The target is large ribosomal subunit protein mL53, from Pseudococcidae.

Target sequence: MALKYTGTGTRSGGIYHAIKKQLDLLNLEPAKRITFQFDPFGDNALSMRHFLFIINGKQAWKTNPNCRIKTEIVCDRREPTIDVALNNGESILFKCRHFDHLDMIKLFNKYITVLAPKPVEVTPTAIQSKIIRKSAKK

Starting minibinder sequence: QYPYSKEELLKGYENYLETLEFLEKIKGKKDKKLKKAIKRAKRIIKLLKKSNPKPEDIKKISDKYIAKGKNGPMTDEIRELYDKELEELLKKN

The predicted pose of the binder on its target:
């Protein structure tokens, strides 16, 4: 029996609304395969798990039922990554040590969703595999 | 820099279990390897809650299997071996 996931906290409306807004834009059509690689014991594992839940959700699935979602669980506490293989043969690698799941949805929309052939409200600008990580942390 | 503590392992295994249970929900309940991993994780969580292992013994097991993973991603087989050795340690303590 497959029911919708219910990972909402219900008491944090601002975060929920921001997530919902980005989730409504999410379009997996340009993606052929999305590979999550992370250590459930490592840094940022909770955020990776939340985005994994989002990408496997019914709303995302409807945008591209043929997109393959792969999960590789590792045990060496390496930096979590999301590798998006595009239909055009290119790929984009997100290094996710410092991103929460809202950040991940926003980045996906900025660099993958905009490639969809449907009407896109955000203009395509300098999109390429330049994103290694969003935060400049040391 | 906390040493390999019971509490850290418990938190990690709880997150691991939640990840595995979500994957089972997505894939359906016919993946026997996934079912076995879930059962192992549940047993280890239960044992962690009621045992009192020495941190140095946990560290010895962890270092052994972390070293095996340094040159590439740790596989399900390595995780299974780690889990079995940890389970035996926890049963003794």
């Amino acid at each position: 029996m497959a029911l919708k996931y219910t990972g909402t906290g219900t008491r944090s409306g601002g975060i929920y609304h921001a997530i919902k807004k980005q989730l409504d834009l999410l379009n997996l059509e340009p993606a052929k395969r999305i590979t999550f690689q992370f250590d459930p014991f490592g840094d940022n594992a909770l955020s990776m798990r939340h985005f994994l839940f989002i990408i496997n959700g019914k709303q995302a699935w409807k945008t591209n039922p043929n997109c393959r979602i792969k999960t590789e669980i590792v045990c060496d506490r390496r930096e979590p990554t999301i590798d998006v293989a595009l239909n055009n043969g290119e790929s984009i690698l997100f290094k996710c040590r410092h991103f929460d799941h809202l950040d991940m949805i926003k980045l996906f929309n900025k660099y993958i969703t905009v490639l969809a052939p449907k009407p896109v409200e955000v203009t395509p600008t300098a999109i390429q595999s330049k994103i290694i990580r969003k935060s400049a942390k040391k | 820099q906390y040493p390999y503590s019971k509490e850290e392992l418990l938190k990690g295994y709880e997150n691991y279990l939640e990840t595995l249970e979500f994957l089972e929900k997505i894939k359906g309940k016919k993946d026997k390897k996934l079912k076995k991993a879930i059962k192992r994780a549940k047993r280890i969580i239960k044992l962690l809650k009621k045992s009192n292992p020495k941190p140095e013994d946990i560290k010895k097991i962890s270092d052994k299997y972390i070293a095996k993973g340094k040159n590439g991603p740790m596989t399900d087989e390595i995780r299974e071996l780690y889990d079995k050795e940890l389970e035996e340690l926890l049963k003794k303590n």

All structures and binding changes here were computed rather than measured, with each outcome reflecting how a structure prediction model scored that variant's interface.

## Round 1: G12Y and F22L

The substitutions G12Y and F22L, both in the binder's first helix, ranked worse than the starting design. Gly12 had grazed the target's Pro40 and Phe41, while Phe22 had rested on Leu52, Phe53 and Asn56 of a target helix. The variant could not be placed reliably. Tyrosine may have been too bulky for position 12, though the pair left that unsettled.

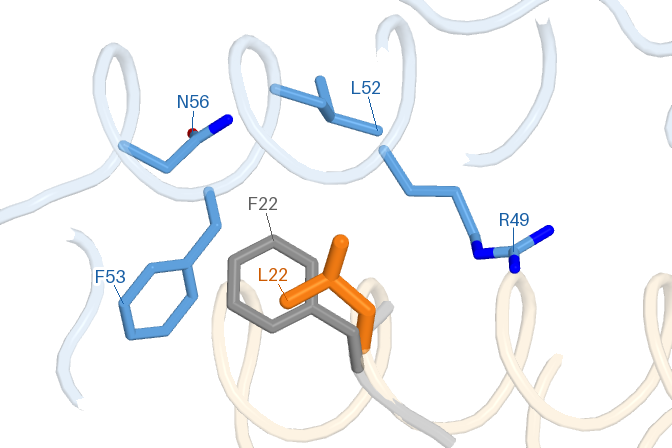
F22L beside target Arg49, Leu52, Phe53 and Asn56, with the old side chain in gray, the new one in orange and target residues in blue. Throughout, dashed lines are the polar contacts of just the one model drawn; only those that persist from model to model count as bonds in the text.

## Round 2: Y16E and F22I

Together, Y16E and F22I scored below the starting design. Tyr16, in the first helix, had lain against the target's Pro40, Phe41 and Ile73. No dependable binding arrangement emerged, plausibly because charged glutamate suited that nonpolar patch poorly, although losing the ring at binder position 22 could also have mattered.

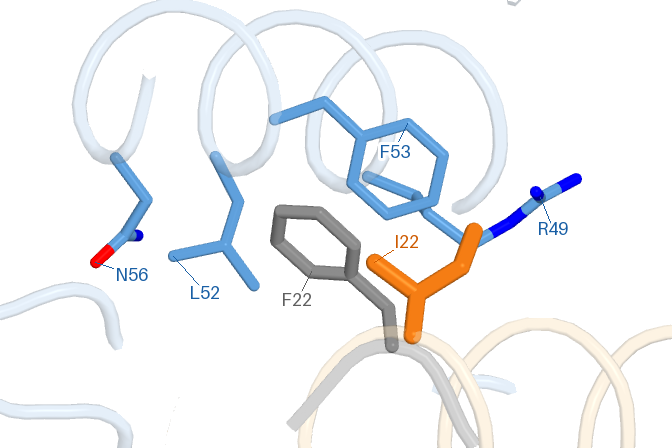
F22I laid onto the earlier design's pose, near target Arg49, Leu52, Phe53 and Asn56.

## Round 3: E18L and I66L

The variant with E18L and I66L outperformed the start in silico and became the best design so far. In the first helix, Glu18 had formed a salt bridge with target Arg49; Leu18 gave that up but still leaned on the arginine, whose long side chain offers a partly nonpolar surface. In the third helix, Leu66 settled against target Cys75, which Ile66 had only brushed. Either change could have supplied the gain.

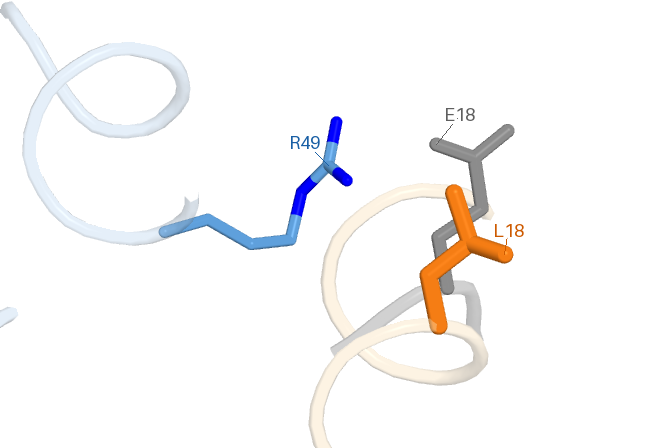
E18L next to target Arg49.

## Round 4: G12V and P73Q

Combining G12V with P73Q was expected to hurt badly. Binder Gly12 had made glancing contact with target Pro40 and Phe41, as had the binder's loop residue Pro73 with target Val74 and Arg78. As in round 1, a side chain at position 12 coincided with an uncertain placement, suggesting that there was little room for one.

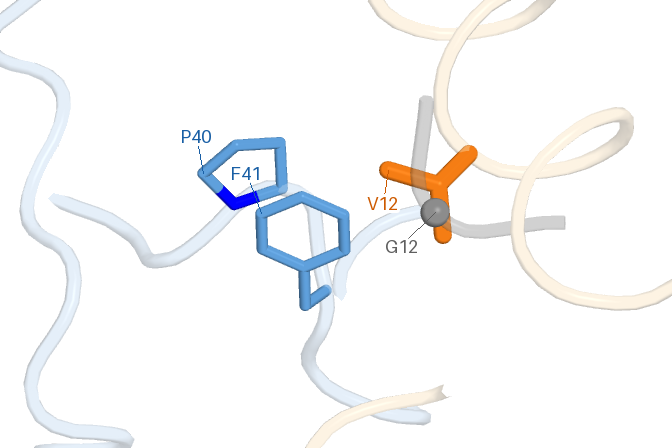
G12V with target Pro40 and Phe41.

## Round 5: E8M and T19E

E8M and T19E, both in the first helix, ranked far worse than the best design so far. Glu8 had no consistent target partner, whereas Thr19 sat just within reach of target Phe38, Arg49 and Ile73. The variant gave no trustworthy complex. Burying a charge at position 19 was a likely cost, even with an arginine nearby.

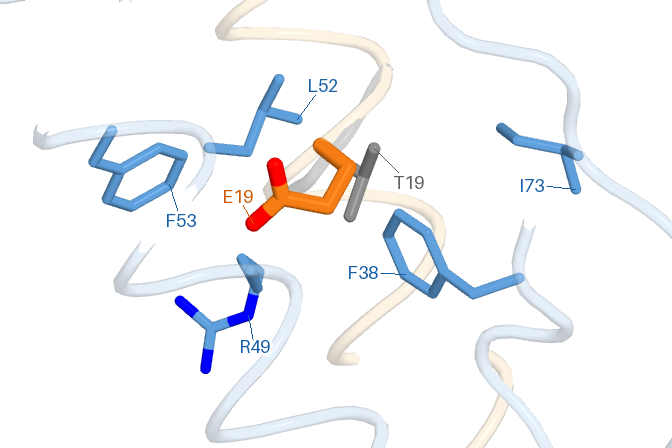
T19E overlaid on the earlier design's pose, among target Phe38, Arg49, Leu52, Phe53 and Ile73.

## Round 6: F22L and T75S

With F22L and T75S, the binder was superior by the score, and both substitutions were carried forward. Leu22 kept the contacts with target Leu52 and Phe53 but traded Asn56 for Arg49. Binder Thr19 now rested on target Pro40, while binder Met74 lost touch with target Val74. Loop position 75 had no steady target contact before or after. The smaller leucine may have let the first helix seat more snugly, but its effect was not isolated.

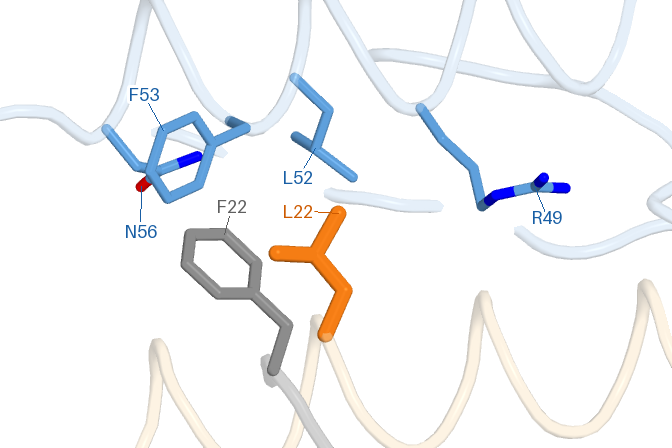
F22L against target Arg49, Leu52, Phe53 and Asn56.

## Round 7: K68L and Y82N

The pair K68L and Y82N scored far below the new best design so far. Neither position 68, in the third helix, nor position 82, in the fourth, engaged the target in either version, yet the binder docked differently. Direct contacts did not explain this. Replacing a large tyrosine with asparagine, a poor helix former, may have disturbed the binder's own fold.

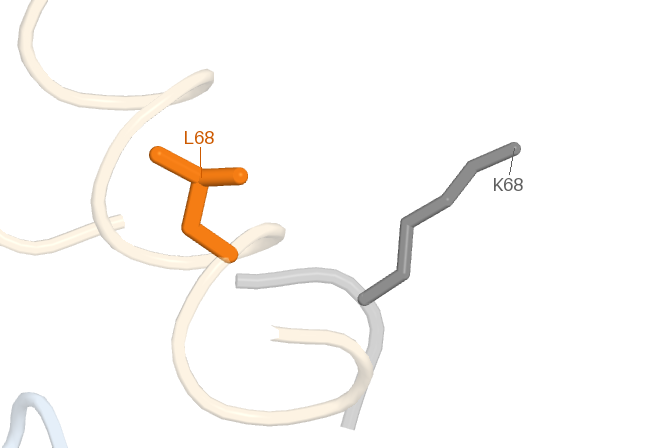
K68L with the old binder laid onto the new pose and no target residue close enough to draw.

## Round 8: Q1R and Y13A

Q1R plus Y13A underperformed by a wide margin in silico. At the binder's N-terminus, the backbone of Gln1 had hydrogen-bonded to target Arg77, which Arg1 hardly reached, perhaps because like charges repel. In the first helix, trimming Tyr13 to alanine removed most of an aromatic contact with target Phe41. Either loss could have driven the drop.

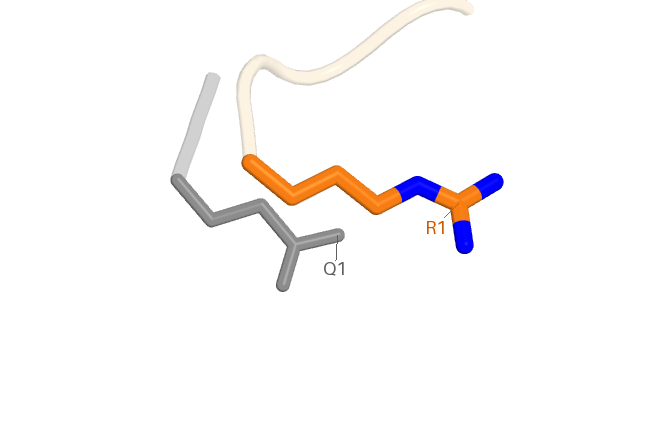
Q1R, with no target residue near enough to be shown.

## Round 9: L18E and P73Y

L18E and P73Y ranked about level with the best design so far and were not kept. Glu18 lay against target Arg49 as leucine had, without the starting design's salt bridge. Tyr73 preserved proline's contact with target Val74, leaned on Glu72, and hydrogen-bonded to both Gln37 and Glu72. Binder Gly72 also gained a backbone-to-backbone hydrogen bond with target Cys75. A benefit in the loop may have been cancelled by a cost at position 18.

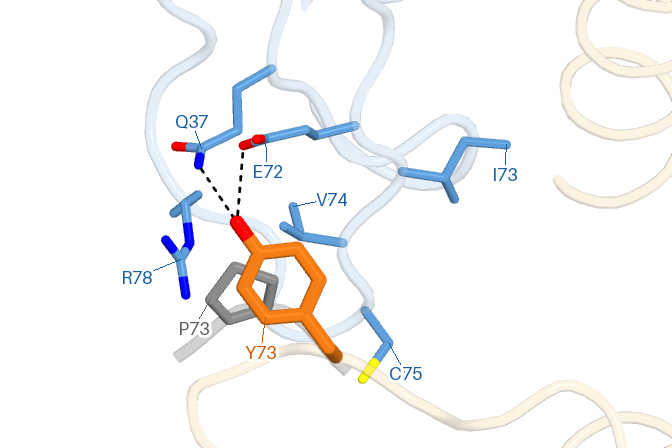
P73Y with target Gln37, Glu72, Ile73, Val74, Cys75 and Arg78.

## Round 10: Q1F and L23F

The design carrying Q1F and L23F was far inferior by the score. In the first helix, Phe23 extended leucine's contact with target Thr71 to Leu52 and Ile73, and binder Asn15 picked up a hydrogen bond to target Arg49. However, binder positions 1 and 3 let go of target Arg77, and binder Asn71 lost its backbone hydrogen bond to target Arg78. Those losses along the target's loop apparently outweighed the additions.

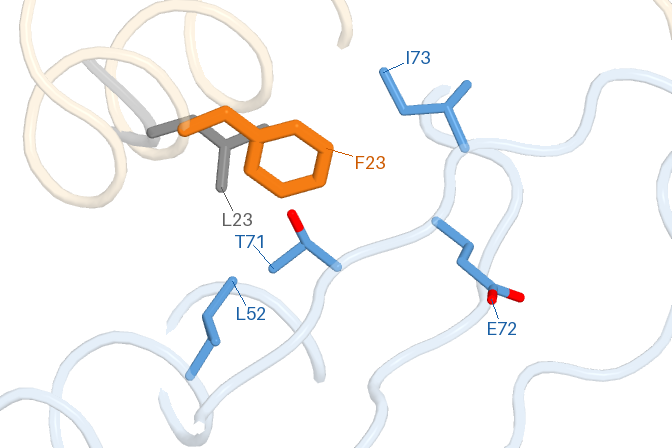
L23F near target Leu52, Thr71, Glu72 and Ile73.

## Round 11: Y13H and L18V

Introducing Y13H and L18V was expected to hurt. His13 still met target Phe41 and Val18 still met target Arg49, so the contact partners alone offered no explanation. Both replacements were smaller and may have covered less surface, and valine generally suits a helix less well than leucine.

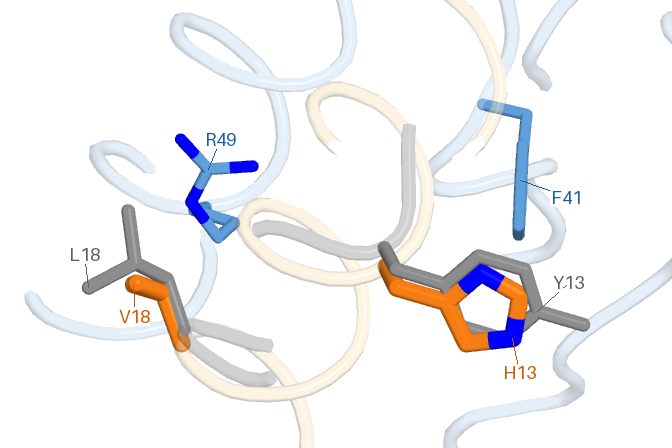
Y13H and L18V with target Phe41 and Arg49.

## Round 12: Y13H and L22K

Paired with L22K, Y13H ranked far worse than the best design so far. Tyr13 had covered target Phe41, and Leu22 had nestled among target Arg49, Leu52 and Phe53. The model found no convincing placement for the variant. Lysine probably fitted poorly, bringing a positive charge next to an arginine and two hydrophobic side chains.

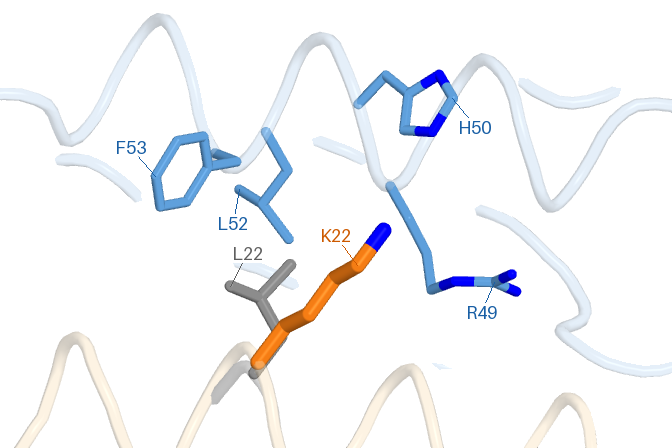
L22K superimposed on the earlier design's pose, beside target Arg49, His50, Leu52 and Phe53.

## Round 13: L22F and P53V

L22F and P53V together scored far below the best design so far. The restored Phe22 reached target Asn56 again in place of Arg49, and binder Thr19 came away from target Phe38 and Pro40. Binder Tyr2 replaced Pro3 against target Arg77, and binder Asn15 gained a hydrogen bond to Arg49. Since the binder's loop position 53 stayed clear of the target, phenylalanine seemed the likelier cause, though losing a proline could have altered the fold.

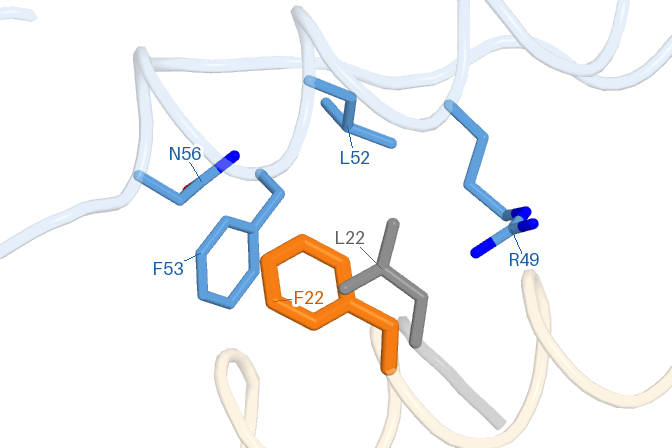
L22F facing target Arg49, Leu52, Phe53 and Asn56.

## Round 14: G12I and N71S

In silico, G12I with N71S underperformed severely. Binder Asn71 had bonded to target Arg78 through its loop backbone, something serine could in principle also do. The new complex was too uncertain to inspect, but that reasoning pointed toward Ile12 crowding target Pro40 and Phe41, in line with the earlier replacements of Gly12.

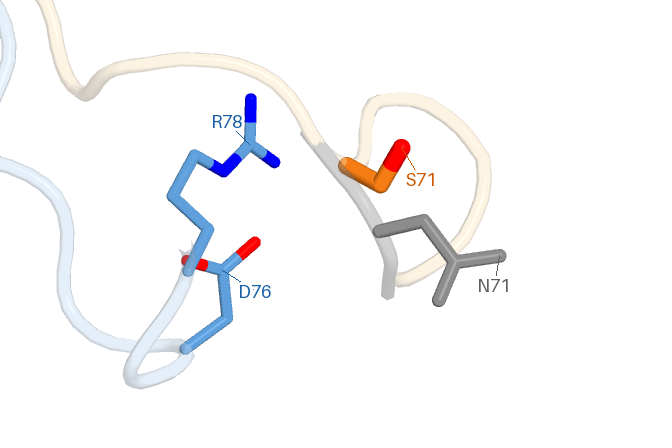
N71S alongside target Asp76 and Arg78.

## Round 15: Y13T and L22K

The combination of Y13T and L22K was far inferior by the score. It removed both the ring that had met target Phe41 and the leucine that had met target Arg49, Leu52 and Phe53, and left no reliable docking geometry. As in round 12, disrupting two hydrophobic contacts at once was probably too much for the first helix.

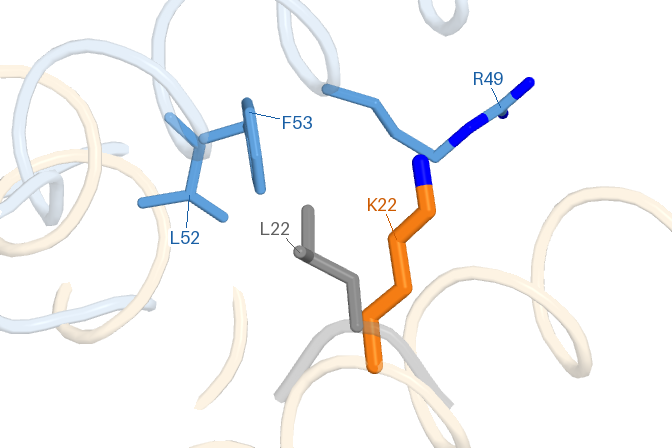
L22K placed on the earlier design's pose, with target Arg49, Leu52 and Phe53.

## Round 16: P3W and L22F

P3W and L22F were expected to hurt substantially. The binder shifted, leaving Phe22 on target Phe53 and Asn56 but off Arg49 and Leu52. Near the N-terminus, Trp3 only skimmed target Arg77, where proline had sat closely, and Gln1 lost its hydrogen bond to that arginine. Binder Asn15 gained one to target Arg49, but Thr19 again parted from target Phe38 and Pro40, suggesting that the larger Phe22 held the helix away.

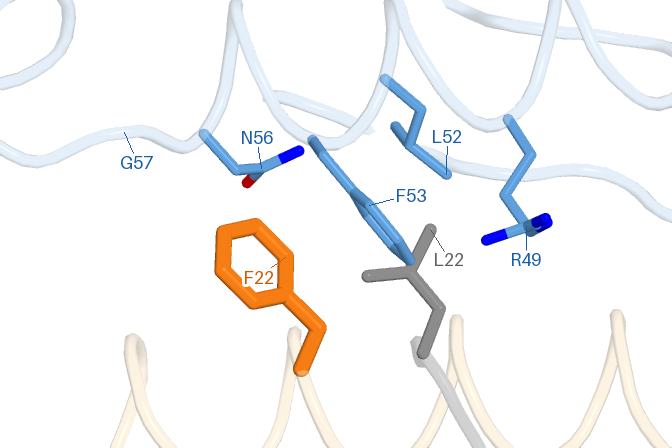
L22F near target Arg49, Leu52, Phe53, Asn56 and Gly57.

## Round 17: L18W and K70R

A variant with L18W and K70R ranked far worse. Leu18 had rested on target Arg49, while the binder's loop residue Lys70 had scarcely met target Asp76. Without a credible complex, the cause remained open. Lysine to arginine preserved the charge, so the bulk of tryptophan was the more natural suspect.

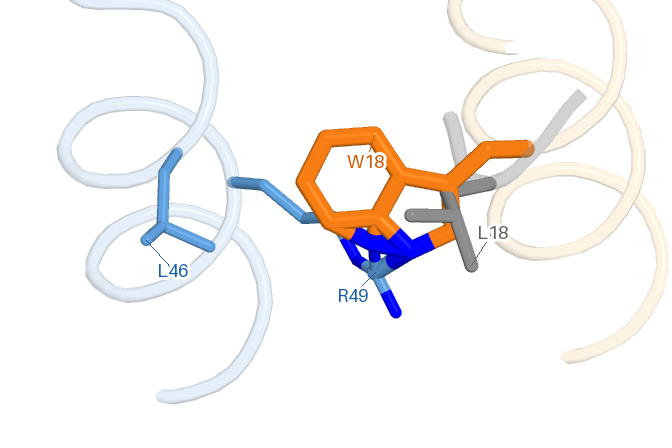
L18W with target Leu46 and Arg49.

## Round 18: K68L and P73Y

K68L and P73Y scored above the best design so far, and both were kept. Tyr73 again hydrogen-bonded to Gln37 and Glu72 on the target's strands while holding on to Val74. Binder Gly72 bonded to the backbone of target Cys75, and binder Asn15 to target Arg49. Position 68 still had no steady target contact, so the tyrosine probably mattered more, though it was never tested alone. The result also suggested that L18E had been the drag in round 9, and Y82N in round 7.

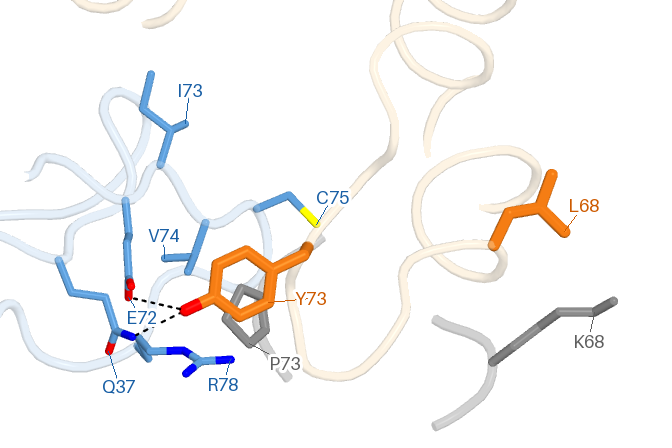
P73Y and K68L, shown with target Gln37, Glu72, Ile73, Val74, Cys75 and Arg78.

## Round 19: L22D and I26L

Against that design, L22D and I26L underperformed heavily in silico. Asp22 formed a salt bridge with target Arg49 and still touched Phe53, but lost Leu52. One helical turn along, Leu26 added target Phe53 to isoleucine's contact with Asn56. Binder Tyr16 gained contact with target Ile73, while binder Tyr73 lost its hydrogen bonds to Gln37 and Glu72. The salt bridge apparently could not repay those losses and the cost of a charge on a nonpolar surface.

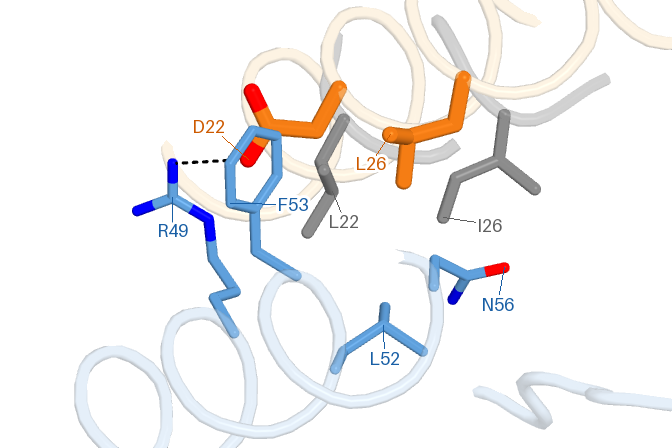
L22D and I26L against target Arg49, Leu52, Phe53 and Asn56.

## The final design

The best design overall came from round 18 and ranked far better than the start. It carried E18L, F22L, I66L, K68L, P73Y and T75S, and its interface was predicted with confidence.

Final sequence: QYPYSKEELLKGYENYLLTLELLEKIKGKKDKKLKKAIKRAKRIIKLLKKSNPKPEDIKKISDKYLALGKNGYMSDEIRELYDKELEELLKKN

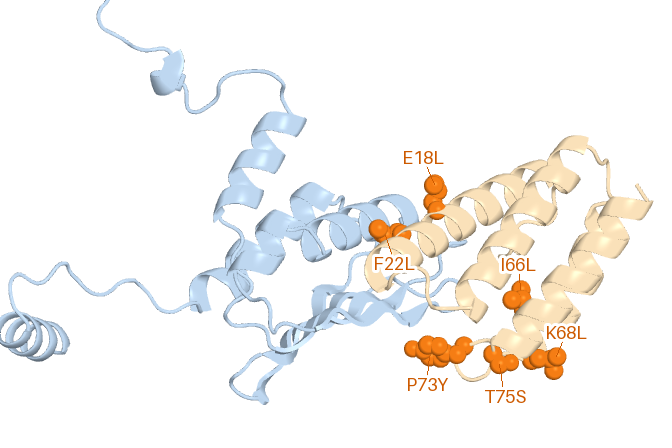
The whole final complex, with the target in pale blue, the binder in pale orange and side chains that differ from the start as orange spheres.

## What this target wants from a binder

The predictions favored a first helix with a largely nonpolar face of well-matched sizes: tyrosines at 13 and 16 for the target's Pro40 and Phe41 patch, glycine at 12 beside them, and a compact threonine at 19 against Phe38 and Pro40. Leucine was preferred at 18, along target Arg49, and at 22, among Arg49, Leu52 and Phe53. Binder Leu23 and Ile26 extended this face to target Thr71 and Asn56, and Asn15 offered Arg49 a hydrogen bond.

They also favored a hold on the target's loop from Val74 to Arg78. Binder Leu66 and Met74 supplied nonpolar side chains for target Cys75, the backbones of binder Asn71 and Gly72 bonded to Arg78 and Cys75, and the binder's first three residues held Arg77. Tyrosine at binder position 73 combined a ring for target Val74 with a hydrogen-bonding tip for Gln37 and Glu72.

Because substitutions came in pairs, preferences at single positions remain inferences. With that limit, the predictions argued against larger residues at binder position 12, smaller ones at 13, charges at 16, 19 or 22, aromatic bulk at 18, 22 or 23, and disturbing the N-terminus or Tyr82. Around target Arg49, they favored leucines that fitted over acidic side chains that could form a salt bridge.